Biochemist: The target is a cyanophage baseplate Pam3 plug gp18 domain-containing protein from Cronobacter.

Target sequence: MGNYEIPLTPDNQHFSIDLNGSTYQLRLIWRDGAWIMDIEDTAGQRRLNGLPLLPGVDLLAQHSHLAFGFALRVVSDDGAPPGENTLGITSRLYVLTEPL

Starting minibinder: SLETLRIMKEMAFLMENGGGGSKAKRAIADLLKELKAQKIKNPSHKAAAQRMSSIAEQYIESDDPDELRALAKHARRLANKLERMVIAFMKAHN

Structural biologist: All the structures and binding changes here are computed predictions, not measurements.

Biochemist: Does K23S+S44E+R77H improve the binder's recognition of the target?

Structural biologist: No, predicted recognition worsens sharply. In the starting binder, Ser44 on helix 3 hydrogen-bonds to the backbone of target Glu5, Arg77 on helix 4 forms a salt bridge with target Asp11, and Lys23 on helix 2 makes no lasting contact. The candidate cannot be placed reliably, and no single substitution can be blamed. The starting design remains the baseline.

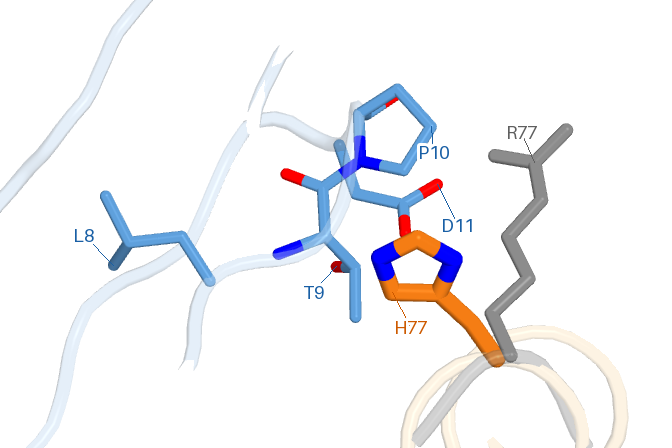
R77H laid onto the earlier pose, with the old side chain gray, the new one orange, and target Leu8, Thr9, Pro10 and Asp11 blue. Here and below, any dashes link polar atoms that lie close in one sampled model; only those that persist from model to model count as bonds in the text.

Biochemist: Could M85T strengthen binding?

Structural biologist: No, it is expected to weaken binding greatly. Binder Met85, on helix 4, rests against Pro7 in a target loop, and with threonine no convincing complex emerges. The shorter, more polar side chain may leave that proline poorly covered.

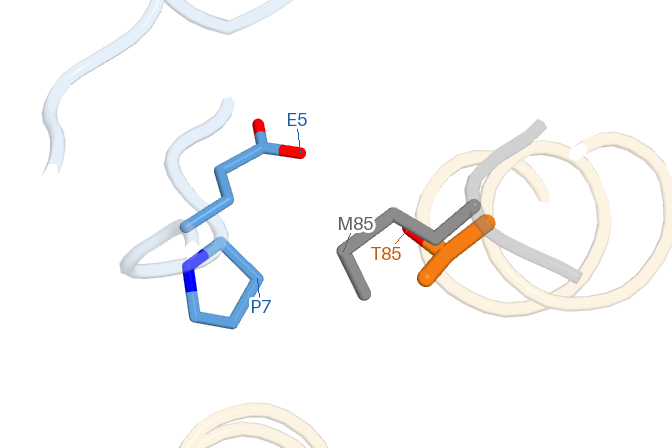
M85T beside target Glu5 and Pro7.

Biochemist: Gain, loss or no change from A47F+R77H?

Structural biologist: A large predicted gain. On binder helix 3, Phe47 keeps alanine's contacts with target Pro7 and Ile17 and also reaches Tyr4, plausibly filling a hydrophobic patch better. Binder His77 trades the salt bridge to target Asp11 for a hydrogen bond and adds packing against Pro10. Binder His74 and Leu78 also settle against target Thr9. The substitutions cannot be credited separately, and both enter the baseline.

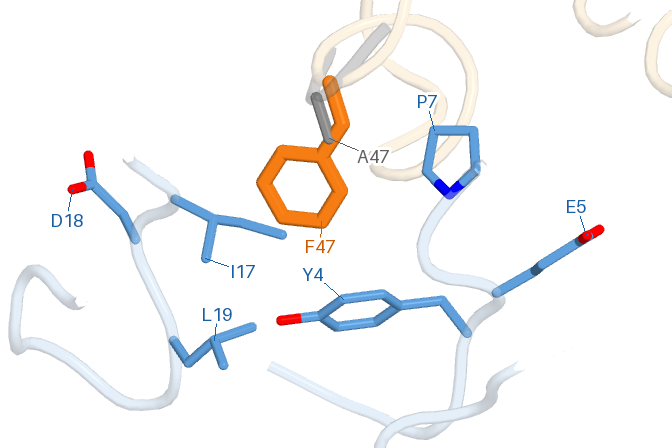
A47F among target Tyr4, Pro7, Ile17 and Leu19.

Biochemist: Does S44V+H74F+L78I give better recognition?

Structural biologist: No, modelled recognition is far poorer, with no dependable binding arrangement. In the baseline, binder Ser44 bonds to the backbone of target Glu5, while on helix 4 His74 hydrogen-bonds to target Thr9 and Leu78 packs against it. Valine and phenylalanine side chains cannot make such bonds, which may contribute.

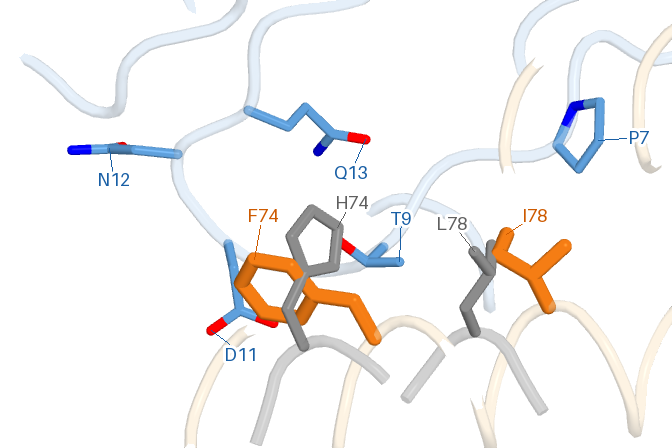
H74F+L78I near target Pro7, Thr9, Asp11 and Gln13.

Biochemist: Could K73R boost affinity?

Structural biologist: No, predicted affinity falls. Binder Lys73, on helix 4, only grazes target Asp11, whereas arginine forms a salt bridge with it. That looks favorable, so the contacts do not explain the result. Lysine stays.

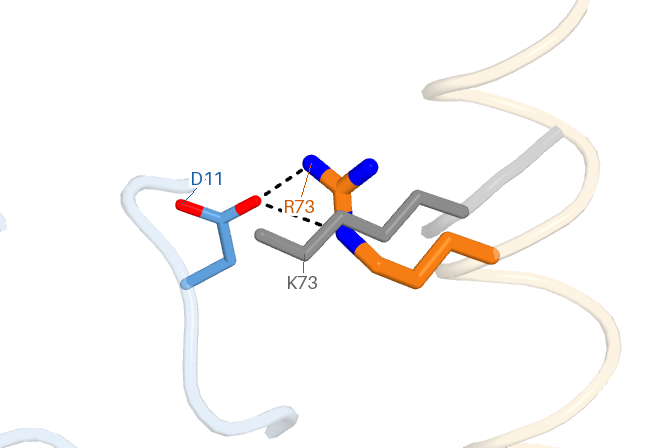
K73R next to target Asp11.

Biochemist: Is P43I a gain, a loss or no change?

Structural biologist: A computed gain, and it joins the baseline. Both proline and isoleucine at this spot on binder helix 3 lie against target Tyr4. Isoleucine may fit the aromatic ring better or suit the local backbone, but the unchanged contact leaves the cause open.

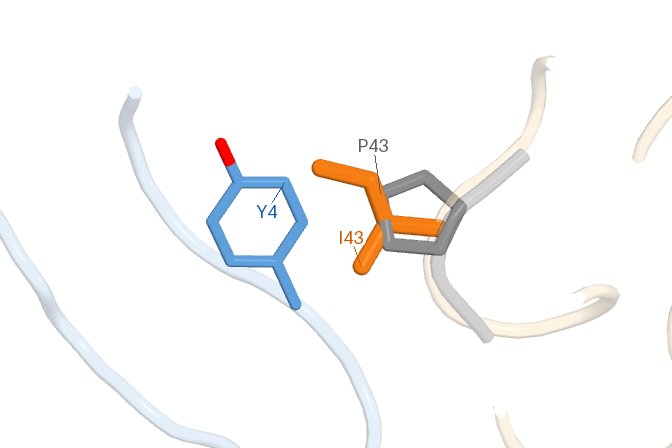
P43I beside target Tyr4.

Biochemist: Does K73H+M85E improve recognition?

Structural biologist: No, predicted recognition drops steeply. Binder His73 has no stable contact where lysine brushed target Asp11. Binder Glu85 gives up methionine's packing against target Pro7 and puts a negative charge near Glu5, so repulsion is a reasonable suspect. Binder His77 also loses its hold on target Asp11. Neither substitution is kept.

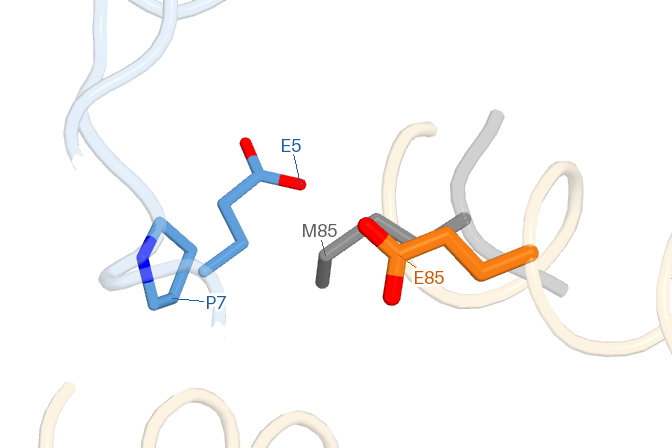
M85E near target Glu5 and Pro7.

Biochemist: Could F47L+R51E+K81Q tighten binding?

Structural biologist: No, binding is predicted to weaken. Binder Leu47 stays on the hydrophobic patch but leaves target Pro7. On helix 3, binder Glu51 packs against target Pro7, Phe15 and Ile17 but lacks arginine's hydrogen bonds to Gln13 and the Pro7 backbone. On helix 4, binder Gln81 bonds to the backbone of target Leu8 and Gly88 but forfeits lysine's salt bridge with Glu5. New bonds from binder Gln50 to target Asp18 apparently do not compensate, and the baseline stands.

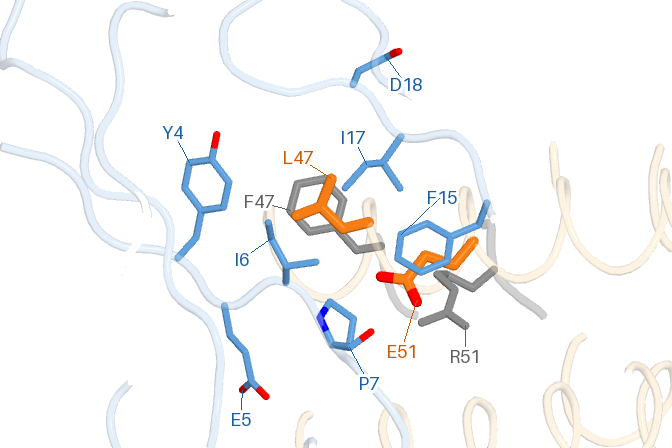
F47L+R51E with target Tyr4, Ile6, Pro7, Phe15 and Ile17.

Biochemist: Gain, loss or no change from A48Q+K73Q+H77Y?

Structural biologist: A predicted loss. Binder Gln48, on helix 3, touches target Pro7 as alanine did, and binder Gln73 has no steady partner. The binder shifts, with its Tyr77 bonding to the backbone of target Gly88, whereas histidine held Thr9, Pro10 and Asp11. Hydrogen bonds from binder Ser44 and His74 also disappear, perhaps outweighing a new salt bridge between binder Lys46 and target Asp18.

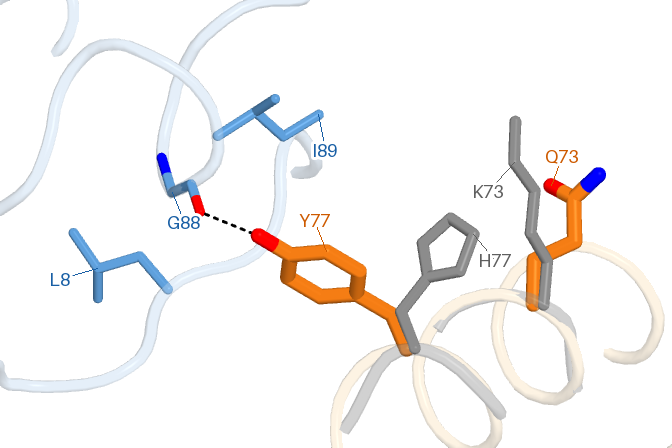
H77Y+K73Q, with the old binder laid onto the new pose, near target Leu8, Gly88 and Ile89.

Biochemist: Does the binder recognize the target better with S44L+K73N+R84L?

Structural biologist: No, far worse in the prediction, which finds no trustworthy placement. Binder Lys73 only skims target Asp11, and binder Arg84, also on helix 4, only skims target Gly88 and Ile89. Putting bulky leucine where binder Ser44 meets the backbone of target Glu5 is therefore a tempting explanation, though it is not isolated here.

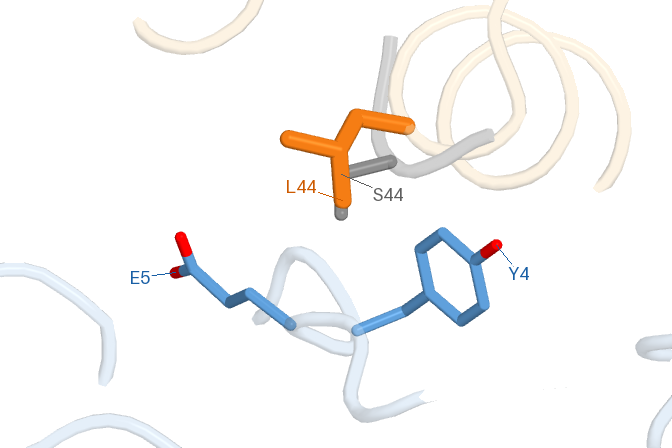
S44L beside target Tyr4 and Glu5.

Biochemist: Could S44E alone boost binding?

Structural biologist: No, computed binding falls a long way. Binder Glu44 keeps the backbone bond to target Glu5 and packs against Tyr4. Elsewhere, however, binder Ala48 leaves target Pro7, and target Thr9 loses its bond to binder His74 and its packing with His77. In this baseline, the longer side chain may unsettle the fit along the target loop.

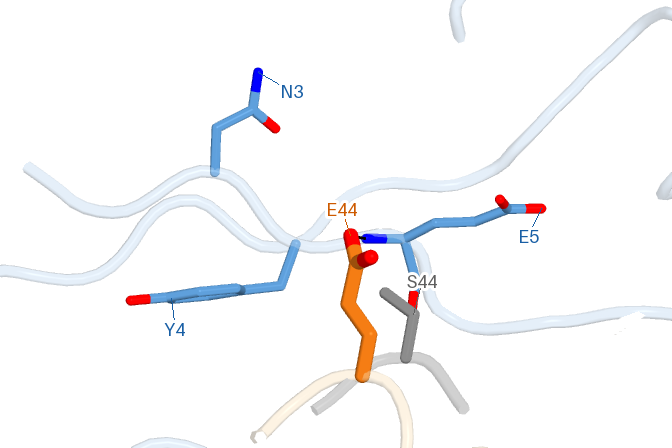
S44E with target Asn3, Tyr4 and Glu5.

Biochemist: Does H77R+L82F+R84K bring a gain, a loss or no change?

Structural biologist: A modelled loss. Binder Arg77 regains its salt bridge with target Asp11 and bonds to the Pro10 backbone, while Phe82 and Lys84 on the same binder helix make no lasting contact. Binder His74 loses target Thr9, and binder Ala48 loses target Pro7. Histidine at 77 may suit the loop better, but the other substitutions could matter too.

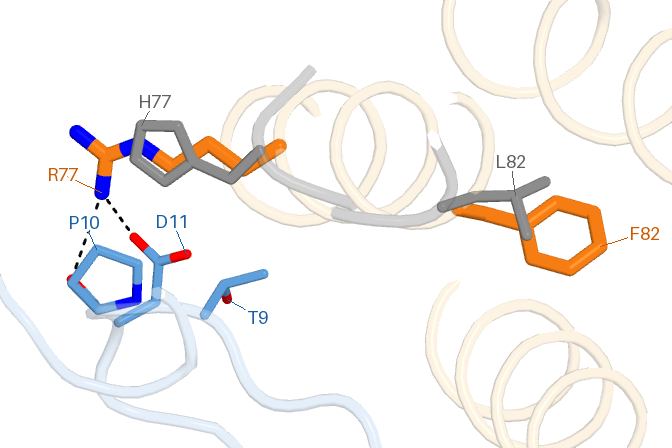
H77R+L82F with target Thr9, Pro10 and Asp11.

Biochemist: Does H77Y+R84I confer better recognition?

Structural biologist: No, recognition is predicted to be much worse. Binder Tyr77 still lies against target Thr9 and Pro10 but lacks histidine's bond to Asp11, and binder Ile84 loses arginine's faint contacts. Binder Ala48 and Met85 both come away from target Pro7. The larger ring may sit awkwardly on this loop, although tyrosine has not been tried alone.

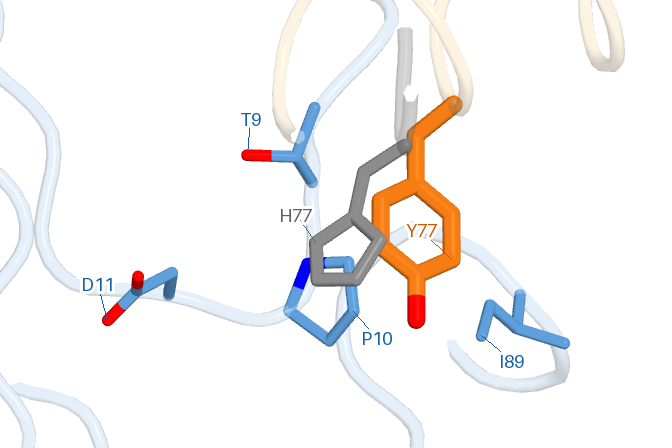
H77Y near target Thr9, Pro10, Asp11 and Ile89.

Biochemist: Could S44E+F47A+H77R raise affinity?

Structural biologist: No, expected affinity drops heavily, and no reliable complex is found. The candidate removes the binder's Phe47 ring from target Tyr4, Pro7 and Ile17 and replaces its His77, undoing the pair that helped earlier. It also adds the glutamate that hurt this baseline by itself.

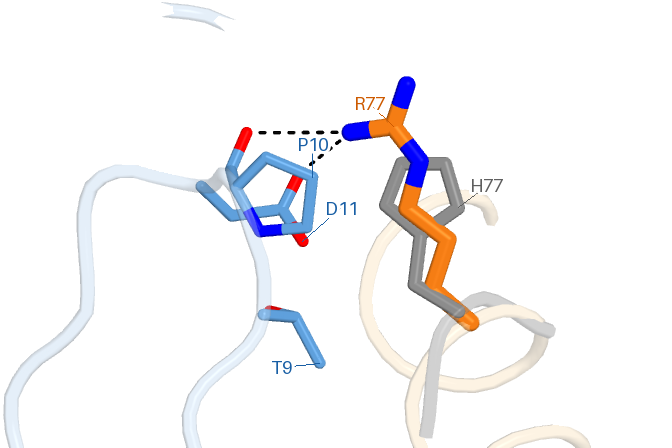
H77R beside target Thr9, Pro10 and Asp11.

Biochemist: Gain, loss or no change from H74N?

Structural biologist: A predicted gain, carried into the baseline. Binder Asn74 still touches target Asp11 but exchanges histidine's hydrogen bond to Thr9 for one to the Asn12 backbone. A smaller polar side chain may fit this loop more comfortably, even though some helix 4 packing is lost. Binder Phe47 also spreads onto target Glu5, Ile6 and Val95, but it does that in several losing candidates too.

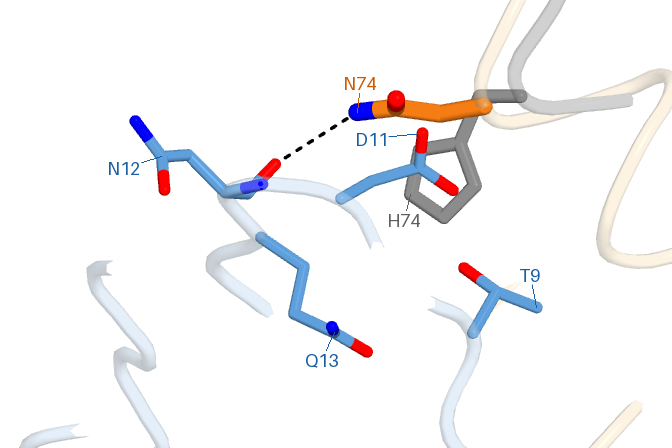
H74N among target Thr9, Asp11, Asn12 and Gln13.

Biochemist: Does S44E+A48Y+R51I improve recognition?

Structural biologist: Yes, predicted recognition improves, and this becomes the baseline. Binder Glu44 keeps the backbone bond to target Glu5 and adds packing against Tyr4. Binder Tyr48 covers target Pro7 with a larger side chain, while binder Ile51 gives up arginine's hydrogen bonds and lies against target Pro7 and Phe15. Binder Leu78 now meets target Pro7 and Thr9, binder Asn74 switches its bond to that threonine, and binder Met85 leaves the proline.

Hydrophobic packing around target Pro7 may explain the gain, though no substitution is isolated. Since S44E alone was harmful earlier, its cost either depends on its surroundings or is outweighed here.

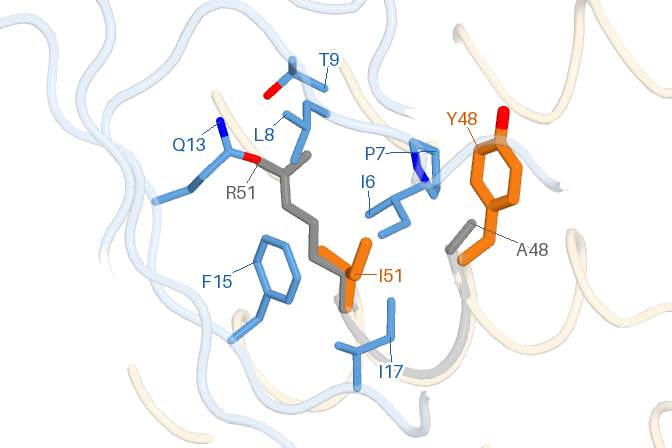
R51I+A48Y with target Pro7, Thr9, Gln13, Phe15 and Ile17.

Biochemist: Could F47H+N74E+H77Q strengthen binding?

Structural biologist: No, modelled binding is far weaker. Binder His47 retains only target Pro7 and Ile17 from phenylalanine's broad patch. Binder Glu74 loses the bond to target Thr9 and sets an acid against Asp11, while binder Gln77 touches target Thr9 and Pro10 but no longer bonds to Asp11. Lost packing, lost bonds and charge repulsion could all contribute.

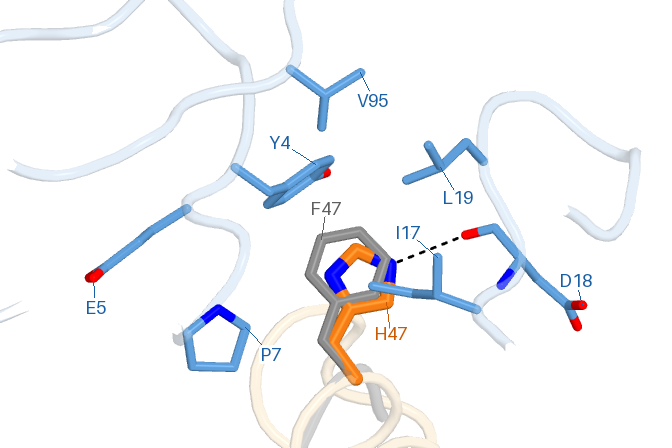
F47H among target Tyr4, Pro7, Ile17, Leu19 and Val95.

Biochemist: Is I51E a gain, a loss or no change?

Structural biologist: A large predicted loss, with no credible docking. Binder Ile51 sits against target Pro7 and Phe15, and glutamate there would probably shed water without finding a compensating partner. The original arginine was charged too, but it could reach hydrogen-bond partners on the target.

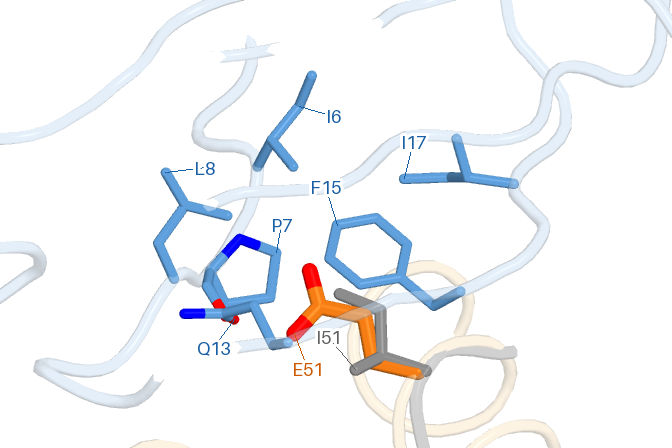
I51E laid onto the earlier pose, near target Pro7, Gln13, Phe15 and Ile17.

Biochemist: Does Q50I+I51F+H77I give improved recognition?

Structural biologist: No, computed recognition worsens greatly, and the binder's placement becomes uncertain. In the baseline, binder Gln50 on helix 3 bonds to the side chain and backbone of target Asp18, and binder His77 bonds to target Asp11. Isoleucine side chains can do neither job. Phenylalanine at binder position 51 might also crowd target Pro7 and Phe15, but these effects cannot be separated. The baseline is unchanged.

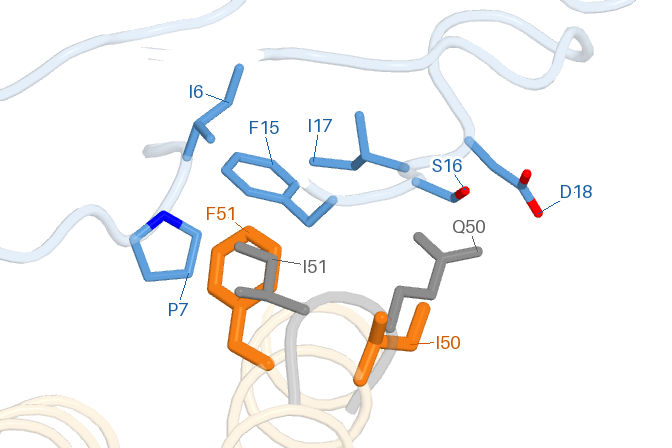
I51F+Q50I with target Pro7, Phe15, Ile17 and Asp18.

Biochemist: Which design is best overall?

Structural biologist: The one carrying P43I+S44E+A47F+A48Y+R51I+H74N+R77H, which is predicted to bind far better than the start, through a confidently modelled interface.

Final sequence: SLETLRIMKEMAFLMENGGGGSKAKRAIADLLKELKAQKIKNIEHKFYAQIMSSIAEQYIESDDPDELRALAKNARHLANKLERMVIAFMKAHN

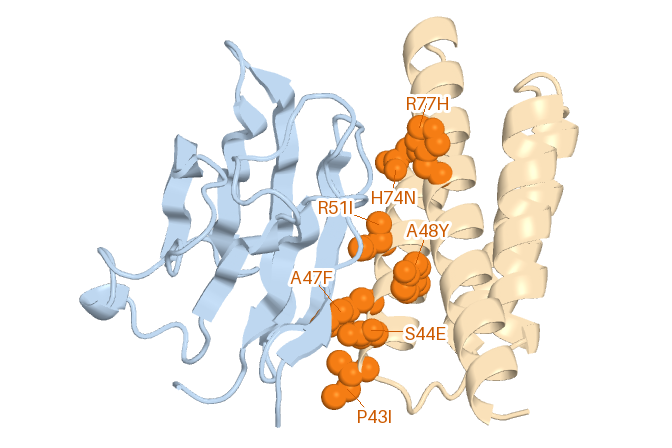
The whole final complex, with the target pale blue, the binder pale orange and the side chains that differ from the start as orange spheres.

Biochemist: What does this target want from a binder?

Structural biologist: The predictions favor hydrophobic packing from helix 3 around target Pro7 and the neighboring strands. Binder Phe47 spans the patch that includes target Tyr4, Ile6, Pro7, Ile17, Leu19 and Val95. Around it, binder Ile43 meets target Tyr4, binder Tyr48 and Ile51 cover target Pro7, and Ile51 also reaches target Phe15. Binder Leu78 adds packing from helix 4.

They also favor polar side chains around that patch: binder Asn74 and His77 for target Thr9 and Asp11, binder Gln50 for target Asp18, and binder Lys81 for target Glu5 and Gly88. Of these, only Asn74 is supported by a single substitution. Binder position 44 bonds to the backbone of target Glu5 as either serine or glutamate, but glutamate features in a gain only alongside Tyr48 and Ile51.

The predictions argue against glutamate at binder position 51, threonine at 85 and arginine at 73. Combined substitutions also suggest avoiding acids at 74 and 85, smaller or polar replacements for Phe47, and nonpolar residues at the hydrogen-bonding positions. An added salt bridge does not by itself predict tighter binding, so judge each substitution by what happens across the whole interface.